# A nanobody against a bacterial ABM domain-containing protein

Target, an ABM domain-containing protein: MFARVITVHAQPGKIDEAATVYRDSIIPAAKNQKGFKDAMLLTDPVTGKGISVTLWETEADQKASEASGYVSQQLAKIVPLLAGPPVRESFVVSAKG

Starting nanobody, numbered sequentially rather than by an antibody scheme: QVQLQESGGGLVQAGGSLRLSCAASGNDHRILFTGWYRQAPGKERELVAGITSYGITYYADSVKGRFTISRDNAKNTVYLQMNSLKPEDTAVYYCAVYAVNRRDPSDDYFYWGQGTQVTVSS

Predicted starting complex, target first:
């Protein structure tokens, strides 16, 4: 199982709007992707920092979601709410509870 | 990579107008979003105005009704018309784009211009 982690910083006062877009638009789109397992958005409303964690069945499924343009399409929905560029990283899920 | 050329900054009296331009070049990329950001001394960078590839626009509350973002697709250029300028608008203005490689959509990036100074005197 693999994870894509995307770190963002929202503009002042925009983190709640970003969370709403994540819940109402990004998560539903993710559920249509092959190999999608789960998603969560962690936010710090004081700093405006957000961390999106999406889980994928296989590395191939995760990479296919990037190669198709799906990831950049979802990021384009929130870029107007951000103070700067998102940071994208990939991990193996070595342990999960 | 996309290349950006910003122009149009300068010194202007309060109540005046400036037009910023951000010309993008590079033929293997699709620009999904272009934004004008500003950073005043001692403040965090903020999005002032933005435009998506489909023409949807965004404005900071502080500039609504005074600033207009537009795009000329033939010139691949995004403009920020800034009217009724106030001393509080004084900042370095940065053009930035979010773009994806046309041949490899997993190759996306967020790129900043060098910035142009806008100074509004009272």
């Amino acid at each position: 199982m693999f994870a894509r982690v995307i770190t963002v910083h929202a503009q002042p006062g925009k983190i709640d709007e970003a969370a709403t877009v994540y819940r109402d638009s990004i998560i539903p789109a993710a559920k249509n992707q092959k190999g999608f397992k789960d998603a969560m958005l962690l936010t710090d409303p004081v700093t405006g920092k957000g961390i999106s964690v999406t889980l994928w069945e296989t590395e191939a499924d995760q990479k296919a979601s990037e190669a198709s343009g799906y990831v950049s399409q979802q990021l384009a929905k929130i870029v107007p709410l951000l103070a700067g560029p998102p940071v994208r990283e990939s991990f193996v899920v070595s342990a999960k509870g | 990579q996309v290349q950006l050329q910003e122009s149009g900054g300068g010194l202007v009296q309060a109540g005046g107008s400036l037009r910023l331009s951000c010309a993008a070049s590079g033929n293997d990329h699709r620009i999904l979003f272009t934004g004008w950001y500003r950073q005043a001394p001692g403040k965090e960078r903020e999005l002032v105005a933005g435009i998506t590839s489909y023409g949807i626009t965004y404005y900071a509350d502080s500039v609504k009704g005074r600033f207009t973002i537009s795009r000329d697709n033939a010139k691949n250029t995004v403009y920020l018309q800034m009217n009724s300028l106030k001393p509080e608008d004084t900042a370095v203005y940065y053009c930035a784009v979010y773009a994806v490689n046309r041949r490899d959509p997993s190759d996306d990036y967020f790129y900043w211009g060098q910035g142009t100074q806008v100074t509004v005197s009272s």

All structures and changes in binding described here were computed, and none was confirmed by measurement.

## CDR3 and the face it covers

The first candidate, combining p.Tyr58Ile, p.Tyr98Ile, p.Val100Ile and p.Pro105Lys, was a predicted loss for binding. In the starting design, the binder's CDR2 residue Tyr58 rested on target Pro80. In CDR3, Tyr98 covered the target's helical residues Ser72, Leu75, Ala76 and Val79, Val100 grazed Ser72, and Pro105 lay against Ala67, Ser68 and Gly69. The candidate could not be placed reliably on the target. Losing broad aromatic surfaces may have mattered, but no edit could be singled out, and the starting design remained the current lead.

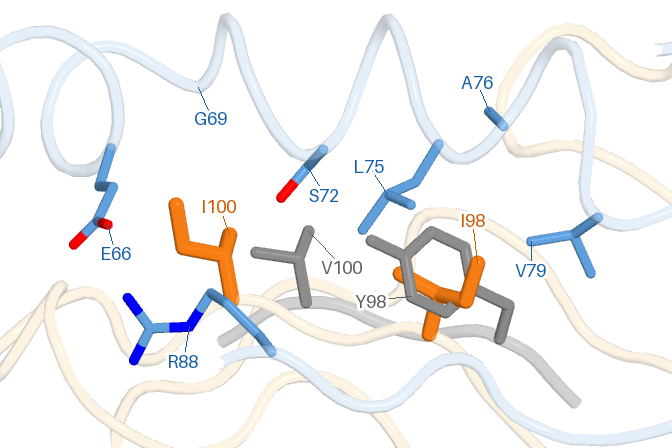
Edits p.Tyr98Ile and p.Val100Ile near target Ser72, Leu75, Ala76 and Val79, with old side chains gray, new ones orange and target residues blue. Dashes in these pictures mark polar contacts in a single prediction; the discussion ignores those that don't recur across predictions.

The next candidate carried p.Leu32Val, p.Tyr98Gln, p.Ser106Pro and p.Asp108Glu, and the computed verdict was destabilizing for binding. The binder's CDR1 residue Leu32 had contacted target Ser72 and Ala76, Ser106 had shared a backbone hydrogen bond with target Glu66, and Asp108 had formed a salt bridge with target Arg88. No dependable complex emerged. Glutamine is a polar substitute for a ring on a largely nonpolar patch, and proline lacks a backbone amide hydrogen, so several explanations were plausible.

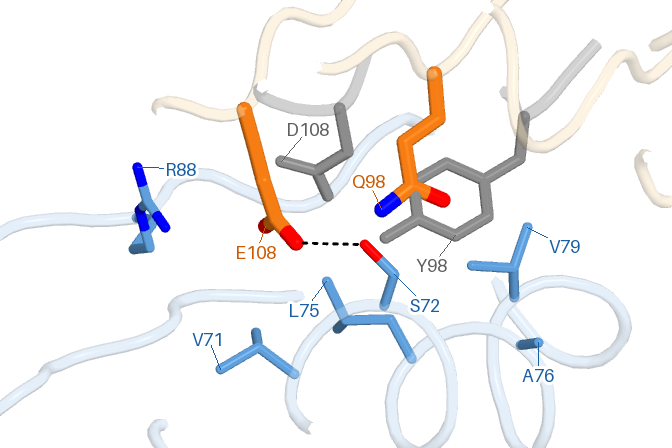
Edits p.Tyr98Gln and p.Asp108Glu with target Leu75, Ala76, Val79 and Arg88.

For p.Asp108Pro alone, predicted binding weakened relative to the current lead. The edit removed the charge that had paired with target Arg88, and the binder's position became uncertain. Proline also restricts the backbone, so either charge or loop shape could have been responsible.

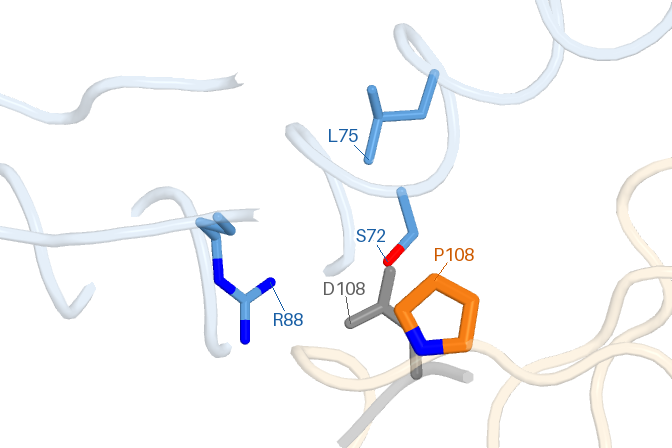
Edit p.Asp108Pro with target Ser72, Leu75 and Arg88.

As far as modelled binding went, p.Asp108Gln was detrimental. Glutamine can form hydrogen bonds and leaves the backbone freer than proline does, yet it too gave no reliable complex. Both edits removed the acidic side chain, suggesting that this version of the loop depended on its salt bridge to target Arg88.

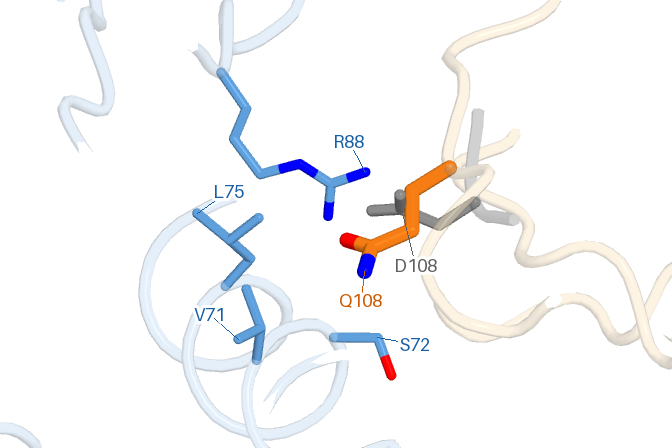
Edit p.Asp108Gln with target Val71, Ser72, Leu75 and Arg88.

With p.Tyr98Phe, p.Pro105Leu, p.Ser106Ala and p.Asp108Pro together, the predicted association improved greatly, and this candidate became the current lead. The binder's Phe98 kept target Leu75, Ala76 and Val79 but no longer reached Ser72. Leu105 lay against target Ser68 and Gly69 and made a backbone hydrogen bond to Ser72. Ala106 stayed beside target Glu66, exchanging its backbone hydrogen bond there for one to Arg88, while Pro108 settled against Ser72.

The binder's unedited Asp107 now supplied the salt bridge to target Arg88, which may explain why Pro108 was acceptable here after faring poorly alone. The gain came even though binder Leu47 lost a backbone hydrogen bond to target Gln11 and binder Phe110 lost contact with target Pro85. The credit belonged to the edits as a set, which appeared to have rearranged the loop's contacts.

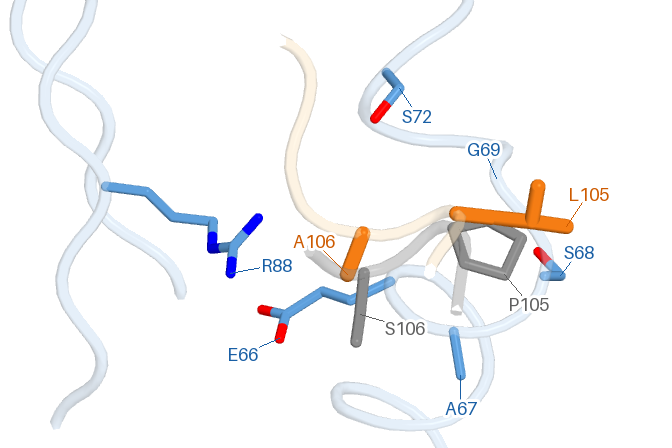
Edits p.Pro105Leu and p.Ser106Ala with target Glu66, Ser68, Gly69, Ser72 and Arg88.

## Around the target's Gly69 and Val79

The combination of p.Arg30Leu, p.Phe33Ser, p.Leu105Thr and p.Phe110Tyr was a large predicted loss for binding. In the binder's CDR1, Arg30 had only brushed target Gln73, whereas Phe33 had covered Val79 and Pro80. In CDR3, Leu105 had rested on target Ser68 and Gly69, and Phe110 on Val79. The candidate had no well-defined placement. Small polar replacements at binder positions 33 and 105 may have removed useful nonpolar surface, although neither was tested alone.

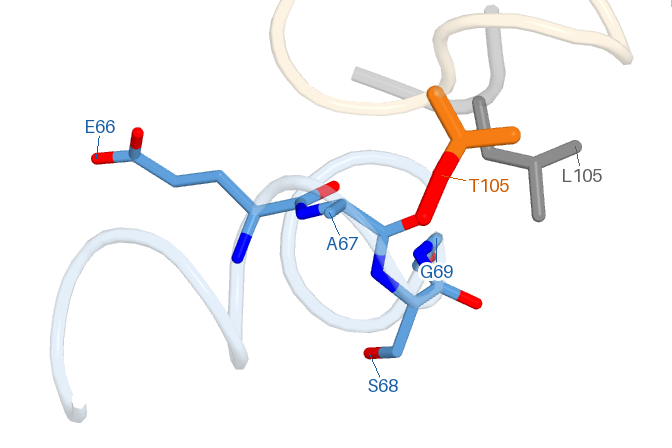
Edit p.Leu105Thr with target Glu66, Ala67, Ser68 and Gly69.

The computed verdict on p.Phe110Met was neutral for binding, and the current lead was kept. Methionine only skimmed target Val79, where the ring had made fuller contact. This contact therefore seemed to contribute little, or a flexible nonpolar chain was enough to serve in its place.

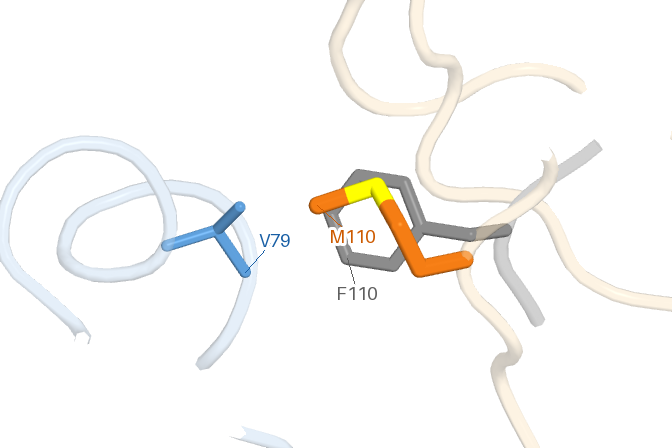
Edit p.Phe110Met beside target Val79.

For p.Leu105His with p.Ala106Glu, predicted binding weakened sharply relative to the current lead. These binder positions had held the loop against target Glu66, Ser68 and Gly69, with backbone hydrogen bonds to Ser72 and Arg88. No trustworthy arrangement was found for the candidate. Glutamate added bulk and negative charge near target Glu66, and histidine made the neighboring position more polar; either could have disturbed the fit.

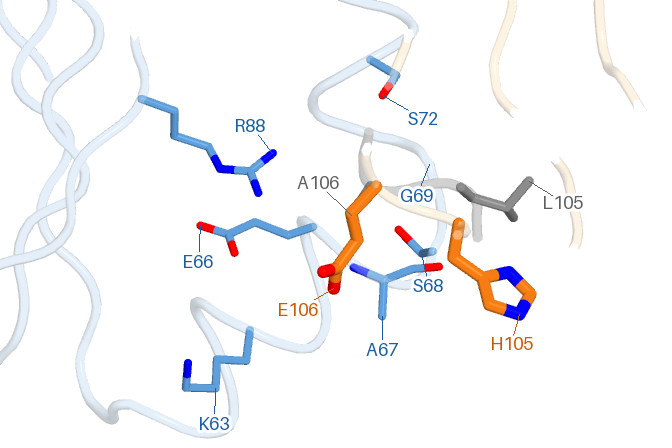
Edits p.Leu105His and p.Ala106Glu, laid onto the earlier design's pose, with target Glu66, Ser68, Gly69, Ser72 and Arg88.

As far as predicted binding went, p.Arg30Tyr was neutral, and it was not carried forward. The binder's arginine had made only glancing contact with target Gln73, and tyrosine made no persistent contact at all. Exchanging a charge for a ring with so little effect suggested a peripheral position.

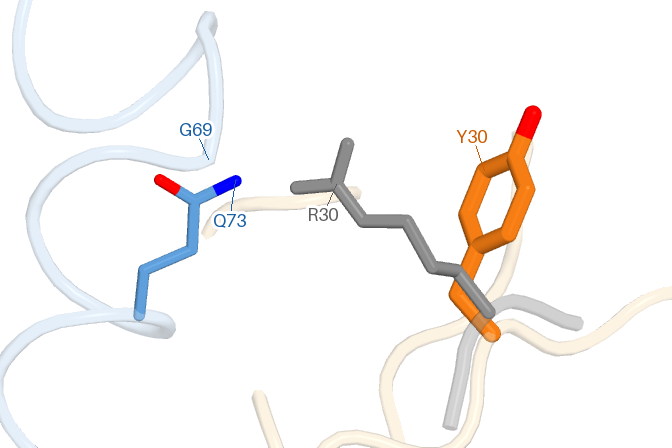
Edit p.Arg30Tyr with target Gly69 and Gln73.

## The loop beside the target's Arg88

With p.Asp107Asn, the modelled association improved, giving a new current lead. The binder's salt bridge to target Arg88, a strand residue, became a hydrogen bond. The contacts alone did not explain the gain. One possibility was that a neutral amide kept a polar link while costing less to remove from water than a carboxylate, particularly in a loop that also lay against the acidic target residue Glu66.

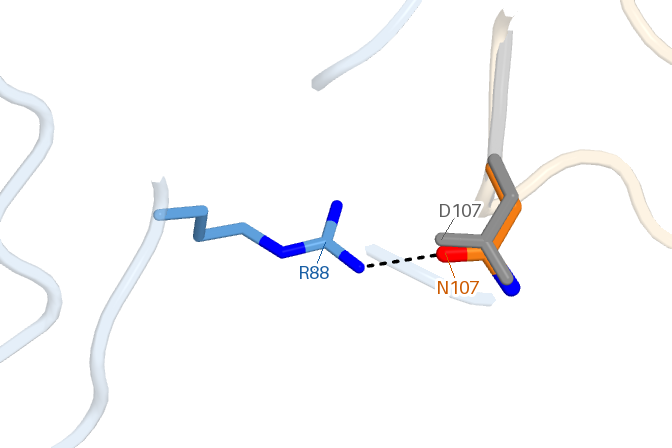
Edit p.Asp107Asn beside target Arg88.

Together, p.Phe33His, p.Phe98Tyr, p.Val100Ser and p.Ala106Trp were a large predicted loss for binding. The binder's Phe33 and Phe98 had covered the nonpolar target patch of Leu75, Ala76, Val79 and Pro80, Val100 had lightly touched Ser72, and Ala106 had sat by Glu66 and Arg88. The candidate could not be positioned with confidence. Tryptophan may have crowded the space alanine occupied, while the other edits all added polarity near the target helix.

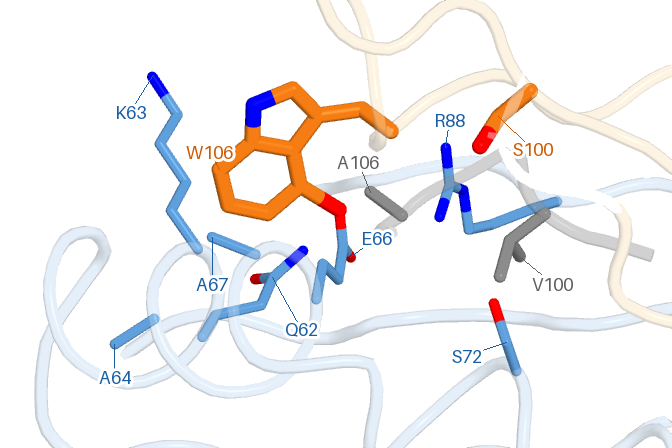
Edits p.Ala106Trp and p.Val100Ser with target Glu66, Ala67, Ser72 and Arg88.

## CDR1, CDR2 and the target helix

The computed verdict on p.Leu32Phe was destabilizing for binding. The ring retained leucine's contacts with target Ser72 and Ala76 and extended to Gln73, which also gained a hydrogen bond from binder Tyr54. These added contacts did not account for the decline. The rigid ring may have fitted the helix less comfortably than leucine, a reminder that touching more of a target need not mean fitting it better.

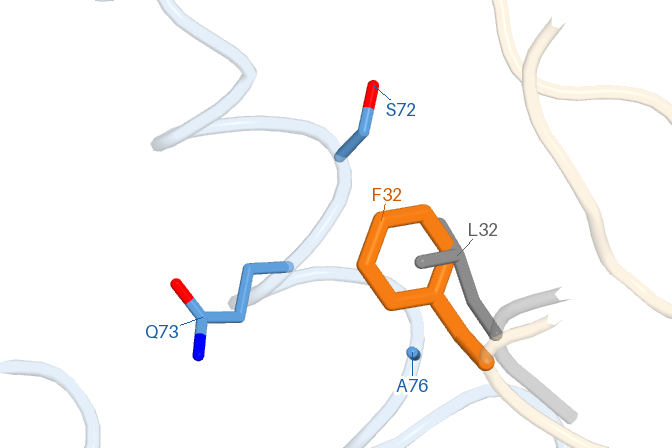
Edit p.Leu32Phe with target Ser72, Gln73 and Ala76.

For p.Phe33Met with p.Tyr54Trp, predicted binding improved, and the candidate became the current lead. The binder's Met33 kept target Pro80 but gave up Val79. In CDR2, Tyr54 had scarcely reached target Gln73, whereas Trp54 lay against both Gln73 and Ala76. Binder Leu32 also gained contact with Gln73. The larger indole plausibly covered the helix more fully, although its contribution could not be separated from that of methionine.

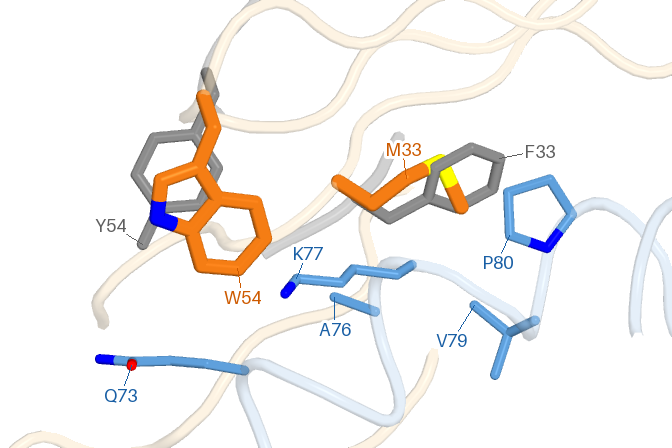
Edits p.Phe33Met and p.Tyr54Trp with target Gln73, Ala76, Val79 and Pro80.

As far as modelled binding went, p.Thr52Asp with p.Ala106Ser was detrimental. The binder's CDR2 residue Thr52 had grazed target Ala76 and Lys77, but aspartate formed no lasting contact, even with that lysine nearby. Ser106 kept alanine's contact with target Glu66 and its backbone hydrogen bond to Arg88. Meanwhile, binder Trp54 traded target Ala76 for Lys77, and binder Leu32 lost Gln73. The cost may thus have come from disturbed packing along the helix, though the serine could not be excluded.

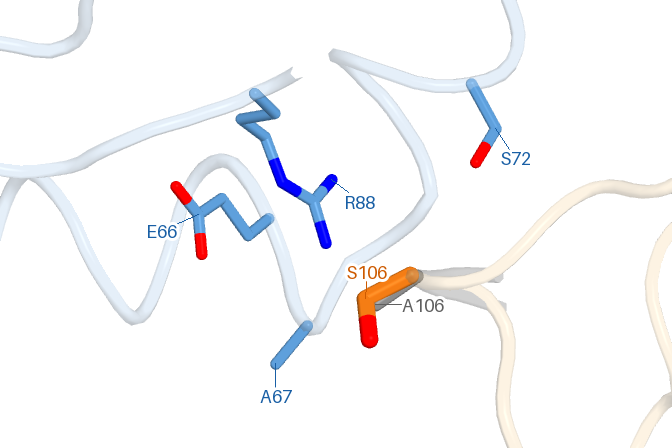
Edit p.Ala106Ser with target Glu66, Ala67, Ser72 and Arg88.

With p.Thr52Ser and p.Asn107Gly, the predicted association deteriorated markedly. The binder's Ser52 lost threonine's light contacts with target Ala76 and Lys77. Gly107 lacked the side chain that had hydrogen-bonded to target Arg88 and instead made backbone hydrogen bonds to Glu66 and Ser72, with the binder in a different pose. Glycine's flexibility, together with the missing link to the arginine, may have let the loop leave its earlier arrangement.

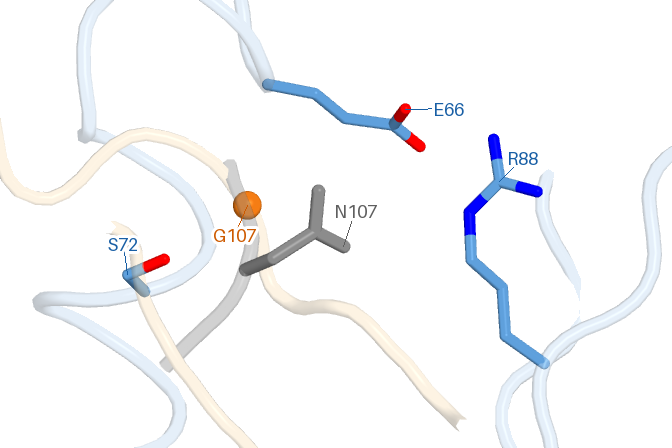
Edit p.Asn107Gly with target Glu66, Ser72 and Arg88.

## Side-chain fit in CDR3 and CDR1

The set p.Phe98Tyr, p.Leu105Met, p.Ala106Gln and p.Asn107Tyr was a large predicted loss for binding. It altered both the binder ring covering target Leu75, Ala76 and Val79 and the segment hydrogen-bonded to target Ser72 and Arg88. No credible complex resulted. Larger side chains at binder positions 106 and 107 may have crowded the loop, but the edits could not be judged separately.

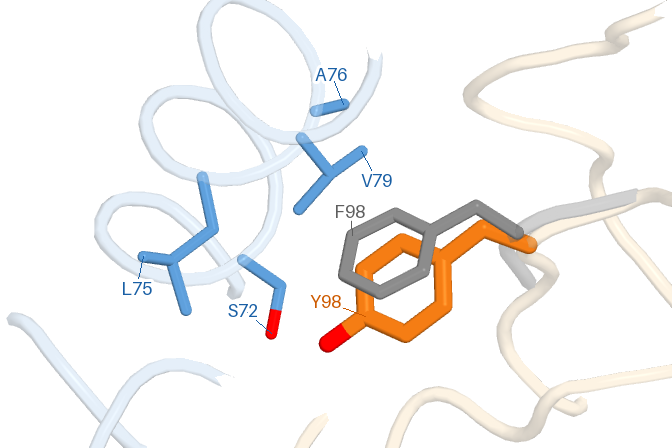
Edit p.Phe98Tyr, laid onto the earlier design's pose, with target Ser72, Leu75, Ala76 and Val79.

When p.Phe110Met was tried on the current lead, now carrying Asn107, Met33 and Trp54, the computed verdict was again neutral for binding. The binder's Met110 made only slight contact with target Val79, while Met33 picked up contact with that residue, perhaps compensating. Phe110 was retained.

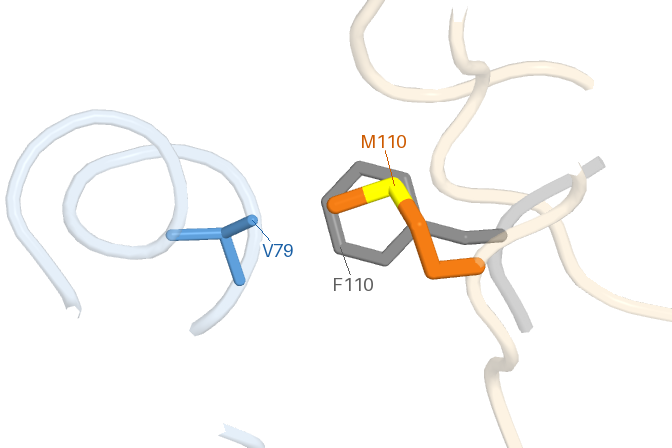
Edit p.Phe110Met with target Val79.

For p.Ala106Phe, predicted binding weakened greatly relative to the current lead. The binder's alanine had nestled against target Glu66 while its backbone hydrogen-bonded to Arg88; with phenylalanine, no reliable placement remained. This single edit suggested that the site had little room, in keeping with the combinations that had put glutamate, tryptophan or glutamine there.

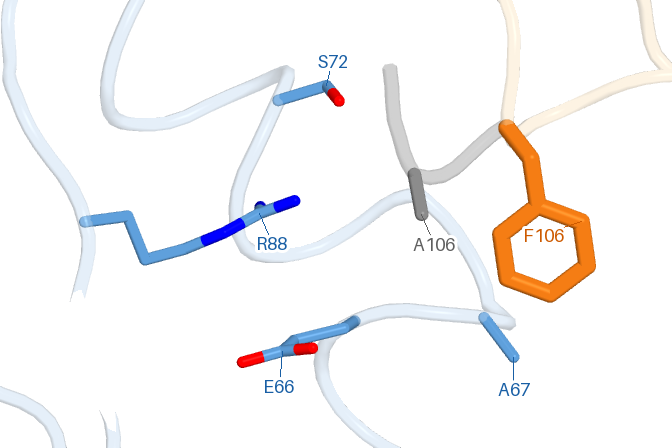
Edit p.Ala106Phe, laid onto the earlier design's pose, with target Glu66, Ala67, Ser72 and Arg88.

As far as predicted binding went, p.Leu32Thr with p.Met33Leu was strongly detrimental. The binder's Leu32 had spanned target Ser72, Gln73 and Ala76, and Met33 had rested on Pro80. In the candidate's altered pose, Thr32 merely brushed target Val79, and Leu33 lay against Val79, Leu82, Gly84 and Pro85. A shorter, polar residue at 32 or a branched one at 33 may have unseated CDR1 from its place on the helix.

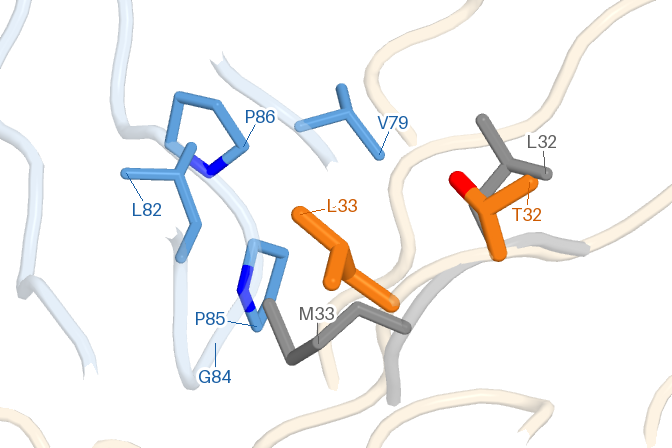
Edits p.Met33Leu and p.Leu32Thr, with the old binder laid onto the new pose, near target Val79, Leu82, Gly84 and Pro85.

## The interface as a whole

The best design overall carried p.Phe33Met, p.Tyr54Trp, p.Tyr98Phe, p.Pro105Leu, p.Ser106Ala, p.Asp107Asn and p.Asp108Pro. It was predicted to bind far better than the starting nanobody, with a confidently modelled interface.

Its sequence was: QVQLQESGGGLVQAGGSLRLSCAASGNDHRILMTGWYRQAPGKERELVAGITSWGITYYADSVKGRFTISRDNAKNTVYLQMNSLKPEDTAVYYCAVFAVNRRDLANPYFYWGQGTQVTVSS

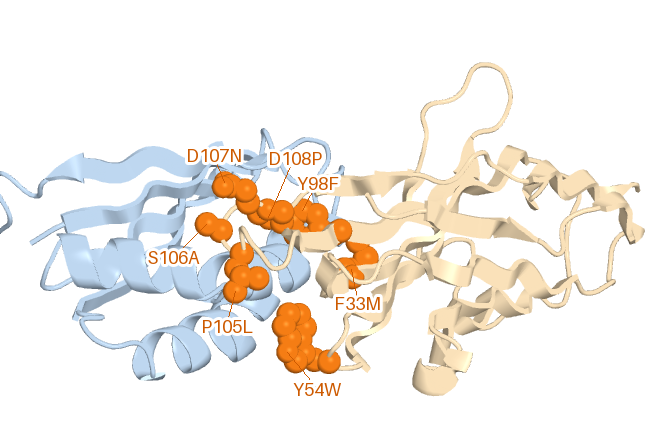
The whole final complex, with the target pale blue, the binder pale orange and side chains that differ from the start as orange spheres.

The predictions favored nonpolar coverage of the target's helical surface from Ser72 to Leu81. On the binder, Phe98 covered target Leu75, Ala76 and Val79, while Leu32 and Trp54 shared target Gln73 and Ala76. Binder Met33, Leu47 and Tyr58 gathered around target Pro80, with Tyr58 also touching Leu81 and hydrogen-bonding to the backbone of Lys77. A framework salt bridge joined binder Asp61 to target Lys14, although no edit tested it.

Beside target Glu66, Ser72 and Arg88, the predictions favored a closely fitted CDR3: leucine at 105, a small alanine at 106, a neutral hydrogen-bonding asparagine at 107 and, only in this remodelled loop, proline at 108. Binder positions 30 and 110 tolerated the tyrosine and methionine tried there, respectively. The clearest things to avoid were bulk at 106, phenylalanine at 32, and removing the acid at 108 without other changes to the loop. Less certainly, because the edits came in combinations, the predictions also disfavored polar replacements over the nonpolar patch, exchanging Thr52, and glycine or tyrosine at 107.